The target was a bacterial pyridoxamine 5'-phosphate oxidase family protein: MAEFFDKIEDKHQRFIEEQPMFFIATACADGRVNLSPKGMDTFKVLSPNRFVYLDLTGSGNETAAHIKKDGRVTVMFNSYTRNPLILRLYGQGHVIRPGHLEFDELSSNFIERSGTRQFISVDVESVQTSCGYAVPLMEISGERDTLEKWATTKGKDGLKEYKKIKNSQSIDGFDTGLNDE

The starting binder was a nanobody, numbered sequentially along its chain: DVQLVESGGGLVQAGGSLRVSCAASGRSLDNYAMGWFRQAPGKEREFVAAISSSSGSTYYADSVKGRFTISRDSAKNTVYLQMNSLKPEDTAVYYCAAGLTSRVWRLRQGSSYIYWGQGTQVTVSS

The site combined acidic target residues (helical Glu17, and Asp41 and Glu143 in loops) with nonpolar ones such as Pro20, Phe110 and Ile111. Initially, the binder's CDR2 loop hydrogen-bonded to target Glu17 and Lys44, while CDR3 supplied most other contacts. All structures and binding effects described here were computed, not measured.

## Design 1: CDR2 aspartates

S55D with S57D gave a large predicted loss. Binder Ser55 had hydrogen-bonded to target Glu17, and Ser57 had grazed target Arg14. The variant could not be placed reliably, but two new carboxylates near Glu17 would plausibly repel it.

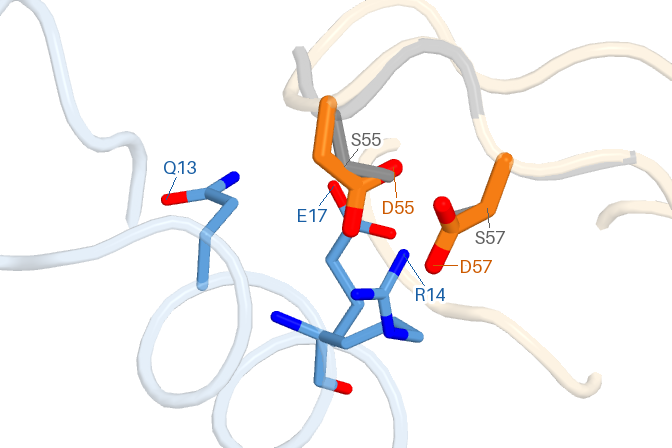
S55D and S57D laid onto the earlier pose near target Gln13, Arg14 and Glu17, with old side chains gray, new ones orange and target residues blue. Here and below, any dashes link polar atoms that lie close in one sampled model; some don't hold up in repeat predictions, and the text doesn't count them.

## Design 2: Positions 52 and 103

S52I and R103L were predicted to improve binding, and this became the working design. Binder Ile52 packed against target Glu17 where serine had hydrogen-bonded, and binder Ser57 gained a bond to that glutamate. Leu103 still rested against target Asp41, giving up arginine's salt bridge and bonds to the target backbone. Nonpolar packing apparently sufficed, though neither substitution was tested alone.

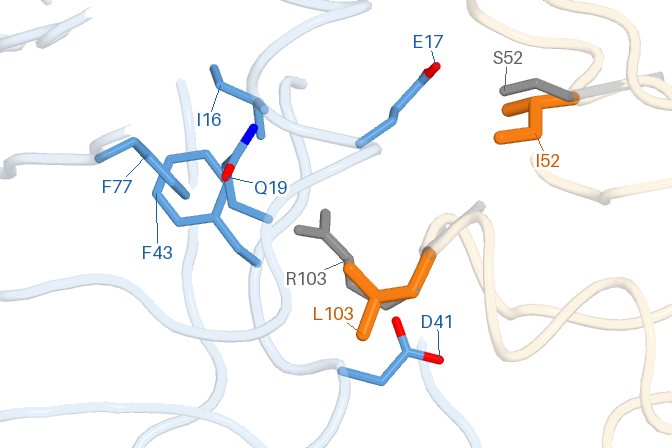
R103L and S52I with target Glu17, Asp41 and Phe43.

## Design 3: Positions 55, 101 and 106

Combining S55Y, T101Q and R106I was expected to reduce affinity sharply. No dependable pose emerged. The original side chains had all engaged target carboxylates: Ser55 with Glu17, Thr101 with Asp41, and Arg106 with Asp41 and Glu143. Disturbing them together may have cost too much polar complementarity.

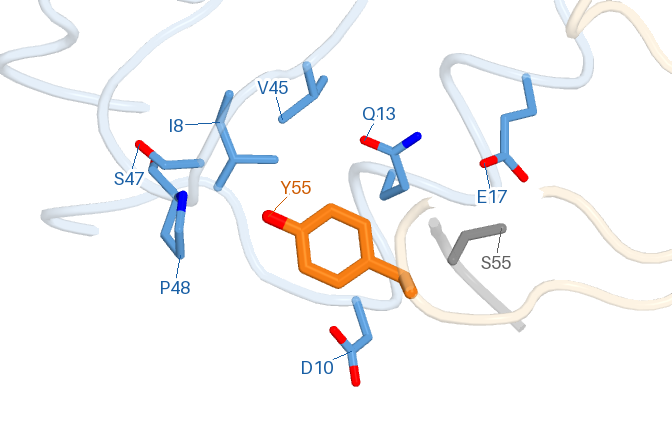
S55Y among target Asp10, Gln13, Glu17 and Val45.

## Design 4: A reversion and two basic residues

A large predicted loss followed I52S, W105R and Y113K. Binder Ile52 had packed against target Glu17, and Trp105 against target Ile140 and Glu143, whereas binder Tyr113 had no stable contact. With the variant's placement uncertain, the loss could not be assigned to one substitution.

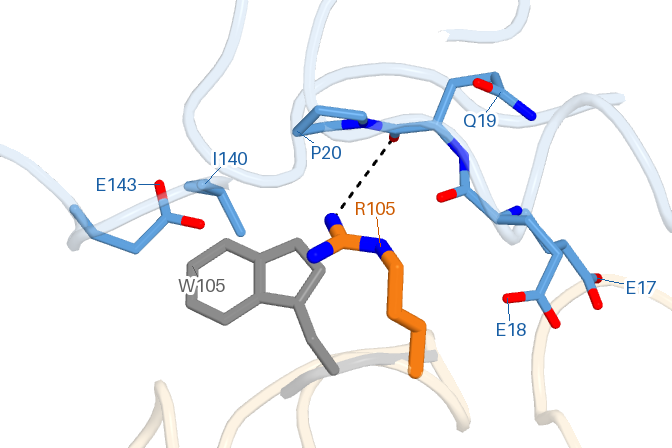
W105R near target Pro20, Ile140 and Glu143.

## Design 5: Neighbouring serines

S53A with S54T left predicted binding essentially unchanged, and the pair was not kept. Binder Thr54 gained hydrogen bonds to target Gln13 and Glu17, while position 53 remained without a steady partner. Bonds from binder Asn31 and Ser57 disappeared, perhaps offsetting the additions.

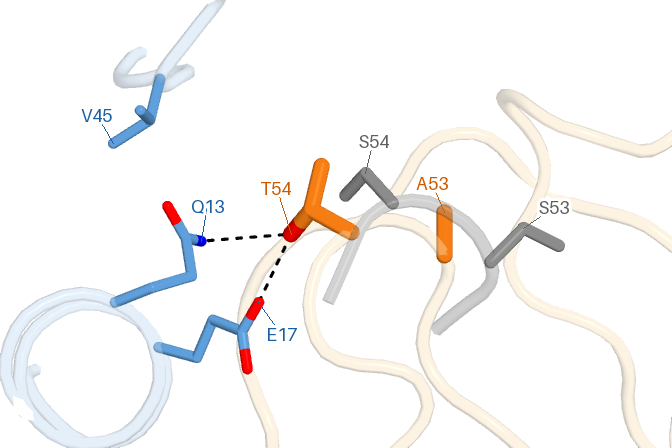
S54T and S53A with target Gln13, Glu17 and Val45.

## Design 6: Positions 55 and 106

Expected affinity held about level with S55V and R106L, so the working design stood. Binder Val55 traded a hydrogen bond to target Glu17 for packing along target Asp10, Gln13 and Arg14. Leu106 still touched target Asp41 but could form no salt bridges. Either those bridges were dispensable or the broader packing compensated.

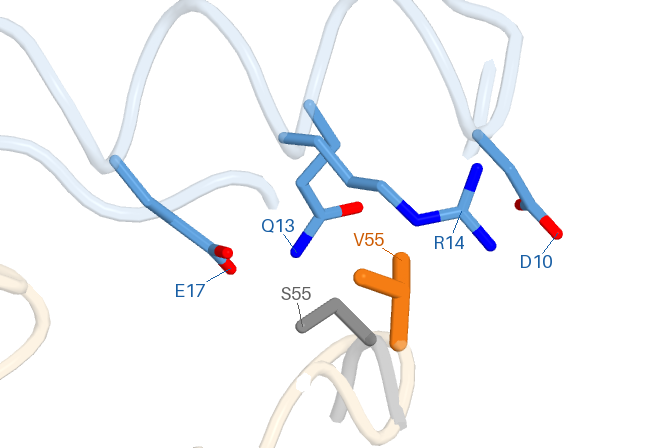
S55V beside target Asp10, Gln13, Arg14 and Glu17.

## Design 7: Positions 100 and 105

L100F plus W105R was predicted to impair binding severely. Binder Leu100 had nestled against target Asn109, Phe110 and Ile111, and Trp105 against target Ile140 and Glu143. Altering both packing patches may have unseated CDR3, although no trustworthy pose was available to show this.

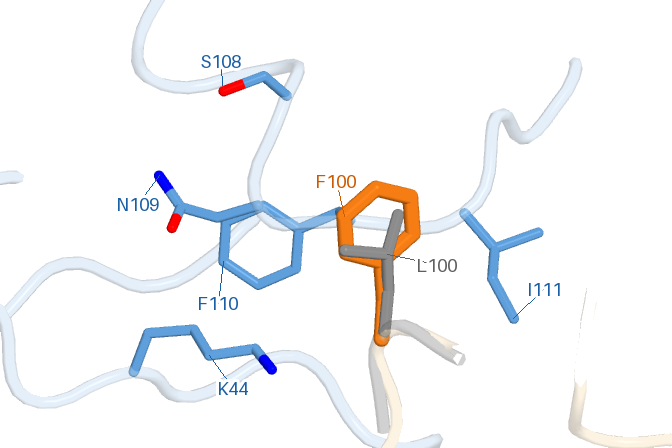
L100F laid onto the earlier pose near target Asn109, Phe110 and Ile111.

## Design 8: Early CDR3

L100I, S102T and L103S produced a large predicted loss and no convincing pose. Binder Ser102 had bonded to the backbone of target Phe43, and Leu103 had lain against target Asp41. Isoleucine and threonine branch close to the backbone and might have crowded the loop, while serine offered less packing surface.

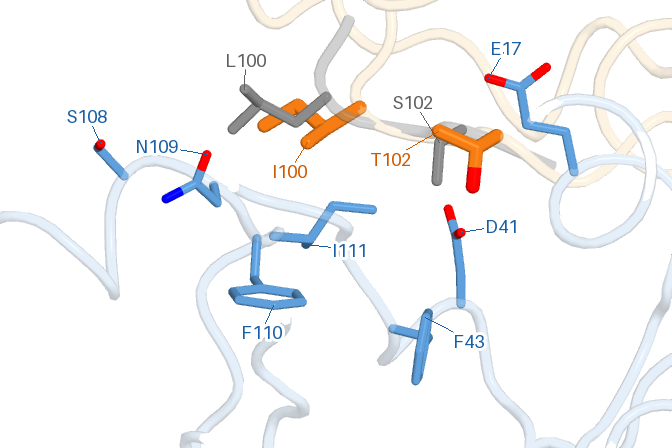
L100I and S102T with target Asp41, Phe43, Phe110 and Ile111.

## Design 9: Three CDR2 serines

S54A, S55Q and S57E were expected to reduce affinity greatly. Binder Ser55 and Ser57 had both hydrogen-bonded to target Glu17. The new arrangement was unresolved, but as in design 1, an acidic side chain near that glutamate suggested repulsion.

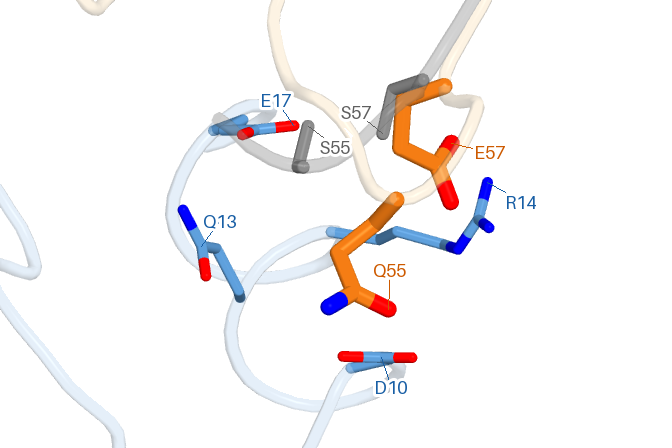
S55Q and S57E laid onto the earlier pose near target Gln13, Arg14 and Glu17.

## Design 10: Two lysines

With R106K and Y113K came another large predicted loss, and the binder could not be positioned with confidence. Lysine kept the charge of binder Arg106 but lacked the branched guanidinium that had bridged target Asp41 and Glu143. Since design 6 had tolerated losing those bridges, Y113K, shared with design 4, was also suspect, though no contact explained why.

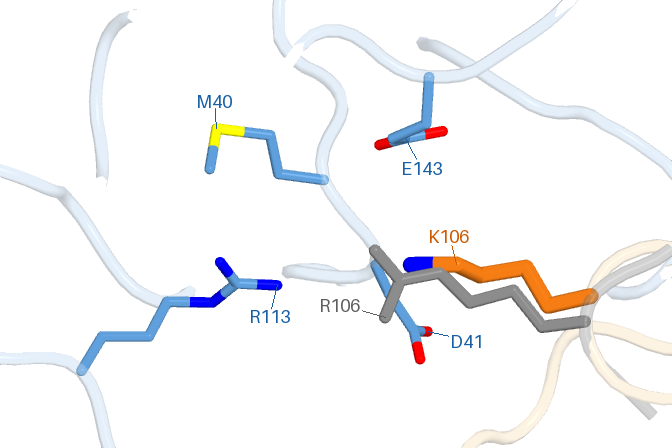
R106K with target Asp41, Arg113 and Glu143.

## Design 11: Positions 54 and 114

S54T and I114Q brought a predicted gain, and both entered the working design. Binder Gln114 packed against target Ile111, where isoleucine had made no lasting contact. Thr54, like serine before it, only brushed target Gln13, and binder Ser102 lost its backbone bond to target Asp41. The new packing was a plausible source of the gain, but I114Q was not isolated.

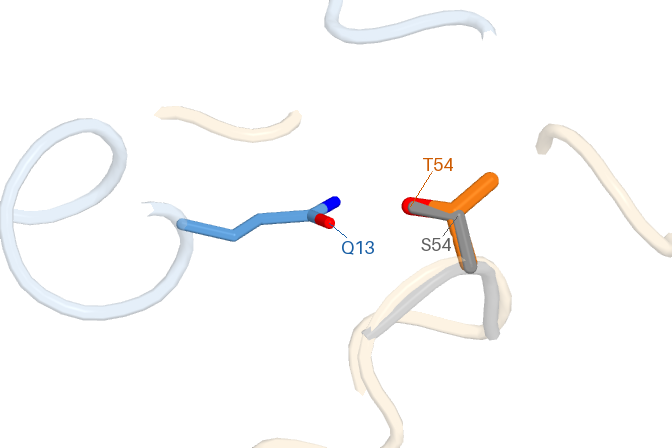
S54T beside target Gln13.

## Design 12: Positions 54, 104 and 106

T54I, V104Q and R106L were together predicted to impair binding. Binder Gln104 kept the backbone hydrogen bond to target Glu17 but lost valine's packing against Glu17 and Glu18. Leu106 gave up the salt bridges, and Ile54 made only glancing contacts. Unlike design 6, this variant gained little packing in return, which may explain the difference.

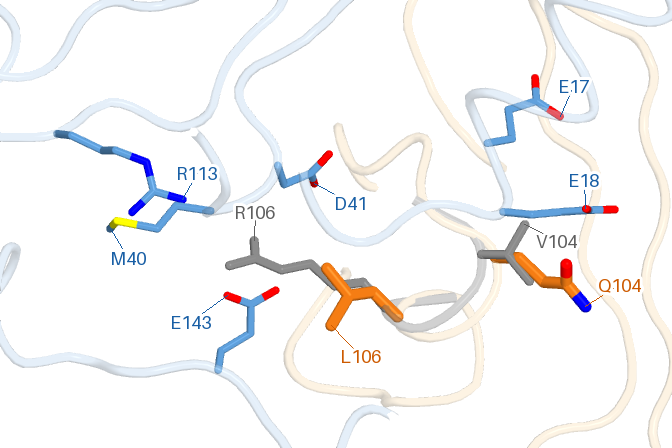
R106L and V104Q with target Glu17, Glu18, Asp41 and Glu143.

## Design 13: CDR1 and position 105

L29I, Y32F and W105R were expected to enhance affinity, and all were carried forward. Binder Arg105 formed a salt bridge with target Glu143 while packing against target Pro20 and Ile140, as suits a long side chain with a charged tip. Neither Ile29 nor Phe32 contacted the target steadily, but nearby binder Arg27 gained hydrogen bonds to target Ser108 and Asn109, possibly through a shift in CDR1. Bonds from binder Asn31 and Ser57 were lost. Given designs 4 and 7, the outcome with W105R evidently depended on the accompanying changes.

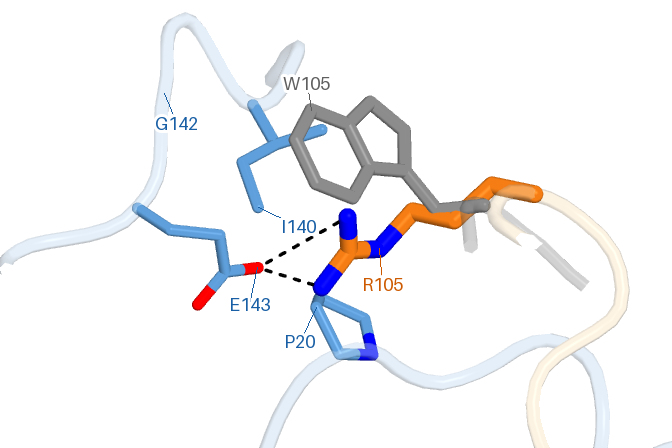
W105R with target Pro20, Ile140 and Glu143.

## Design 14: Positions 106 and 114

R106K with Q114W gave a predicted loss. Binder Lys106 retained a salt bridge to target Asp41. Trp114 lay against target Ile140 and Glu143, whereas glutamine had by then only skimmed target Ile111. The binder adopted a different pose, so the bulky indole may have found its contacts at the expense of the overall fit.

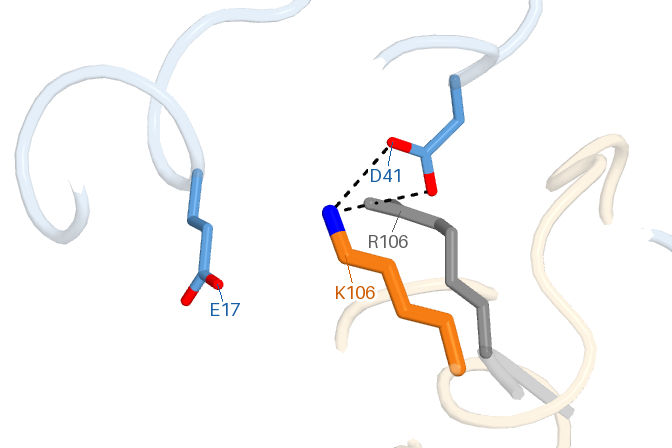
R106K near target Glu17 and Asp41, with the old binder laid onto the new pose.

## Design 15: Proline and alanine

R27P and L100A were predicted to impair binding strongly. Binder Pro27 lost arginine's hold on target Ser108 and Asn109. Ala100 still reached target Phe110 and Ile111, but lost both the packing against Asn109 and the backbone bond to target Lys44. Both substitutions thinned the same patch, probably accounting for the loss.

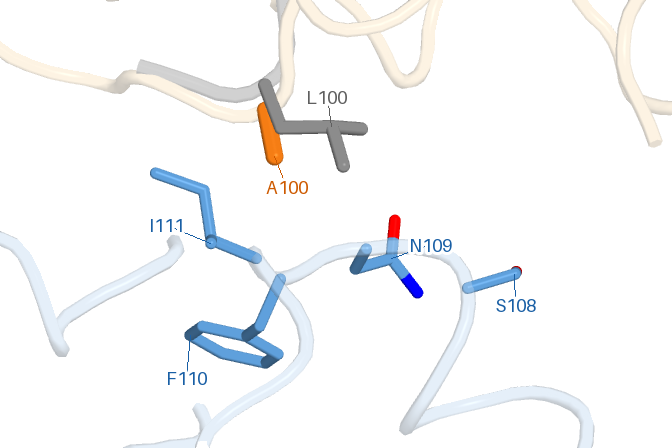
L100A against target Asn109, Phe110 and Ile111.

## Design 16: Positions 27, 52 and 100

Expected affinity fell steeply with R27N, I52R and L100Q, and no credible pose remained. Asparagine lacked the reach of binder Arg27, arginine added bulk where Ile52 had met target Glu17, and glutamine brought a polar amide where Leu100 had met target Phe110 and Ile111. Any of these could have contributed.

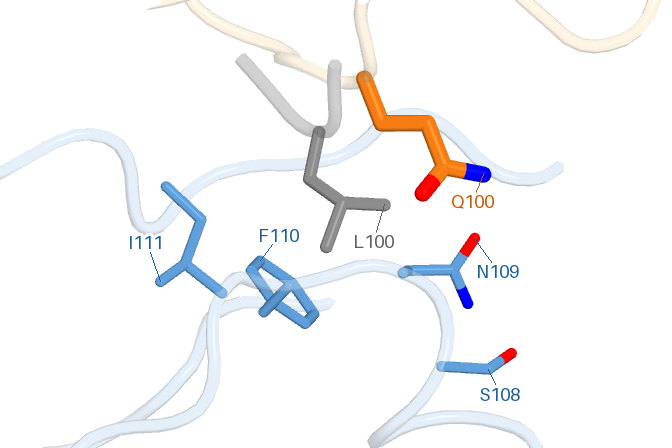
L100Q near target Asn109, Phe110 and Ile111.

## Design 17: Positions 57 and 100

S57N and L100F were expected to reduce affinity. Binder Phe100 kept leucine's partners, and Asn57 added packing against target Arg14 and a hydrogen bond to target Glu17. Elsewhere, new bonds appeared while binder Arg27, Thr54 and Ser55 each lost an interaction. These exchanges did not clearly explain the loss.

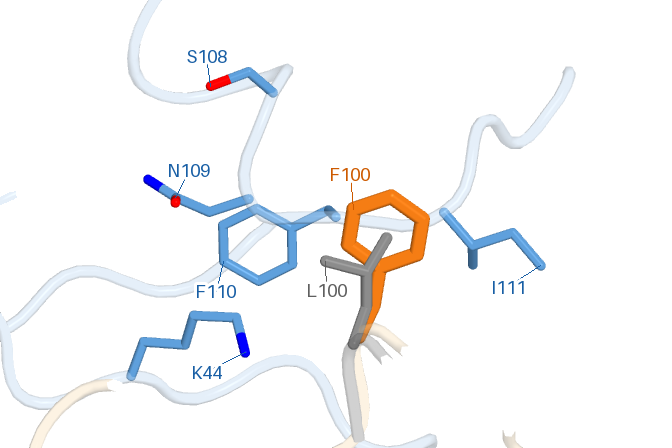
L100F with target Lys44, Asn109, Phe110 and Ile111.

## The resulting design

Design 13 was best overall, with a large predicted gain over the start and a moderately confident modelled interface. It carried L29I, Y32F, S52I, S54T, R103L, W105R and I114Q.

Its sequence was: DVQLVESGGGLVQAGGSLRVSCAASGRSIDNFAMGWFRQAPGKEREFVAAIISTSGSTYYADSVKGRFTISRDSAKNTVYLQMNSLKPEDTAVYYCAAGLTSLVRRLRQGSSYQYWGQGTQVTVSS

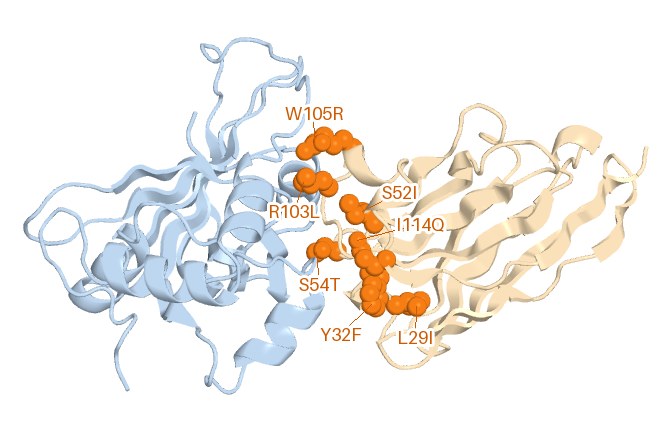
The final complex, with the target pale blue, the binder pale orange and side chains differing from the start as orange spheres.

The predictions favored a binder anchored through CDR3. Leu100 fitted against target Phe110 and Ile111, and Val104 against target Glu17 and Glu18. Around target Asp41, the binder paired small polar Thr101 and Ser102 with nonpolar Leu103 and basic Arg106, although leucine at 106 was tolerated alongside S55V. Binder Arg105 complemented target Glu143 in the final context, and Arg27 reached target Ser108 and Asn109. At target Glu17, the preferred CDR2 combined packing from Ile52 with hydrogen bonds from Ser55.

The predictions disfavored designs with acidic residues at binder positions 55 or 57, lysine at 113, or any tested replacement of Leu100. Each of these came with other substitutions, so they are reasons for caution whose individual effects remain uncertain.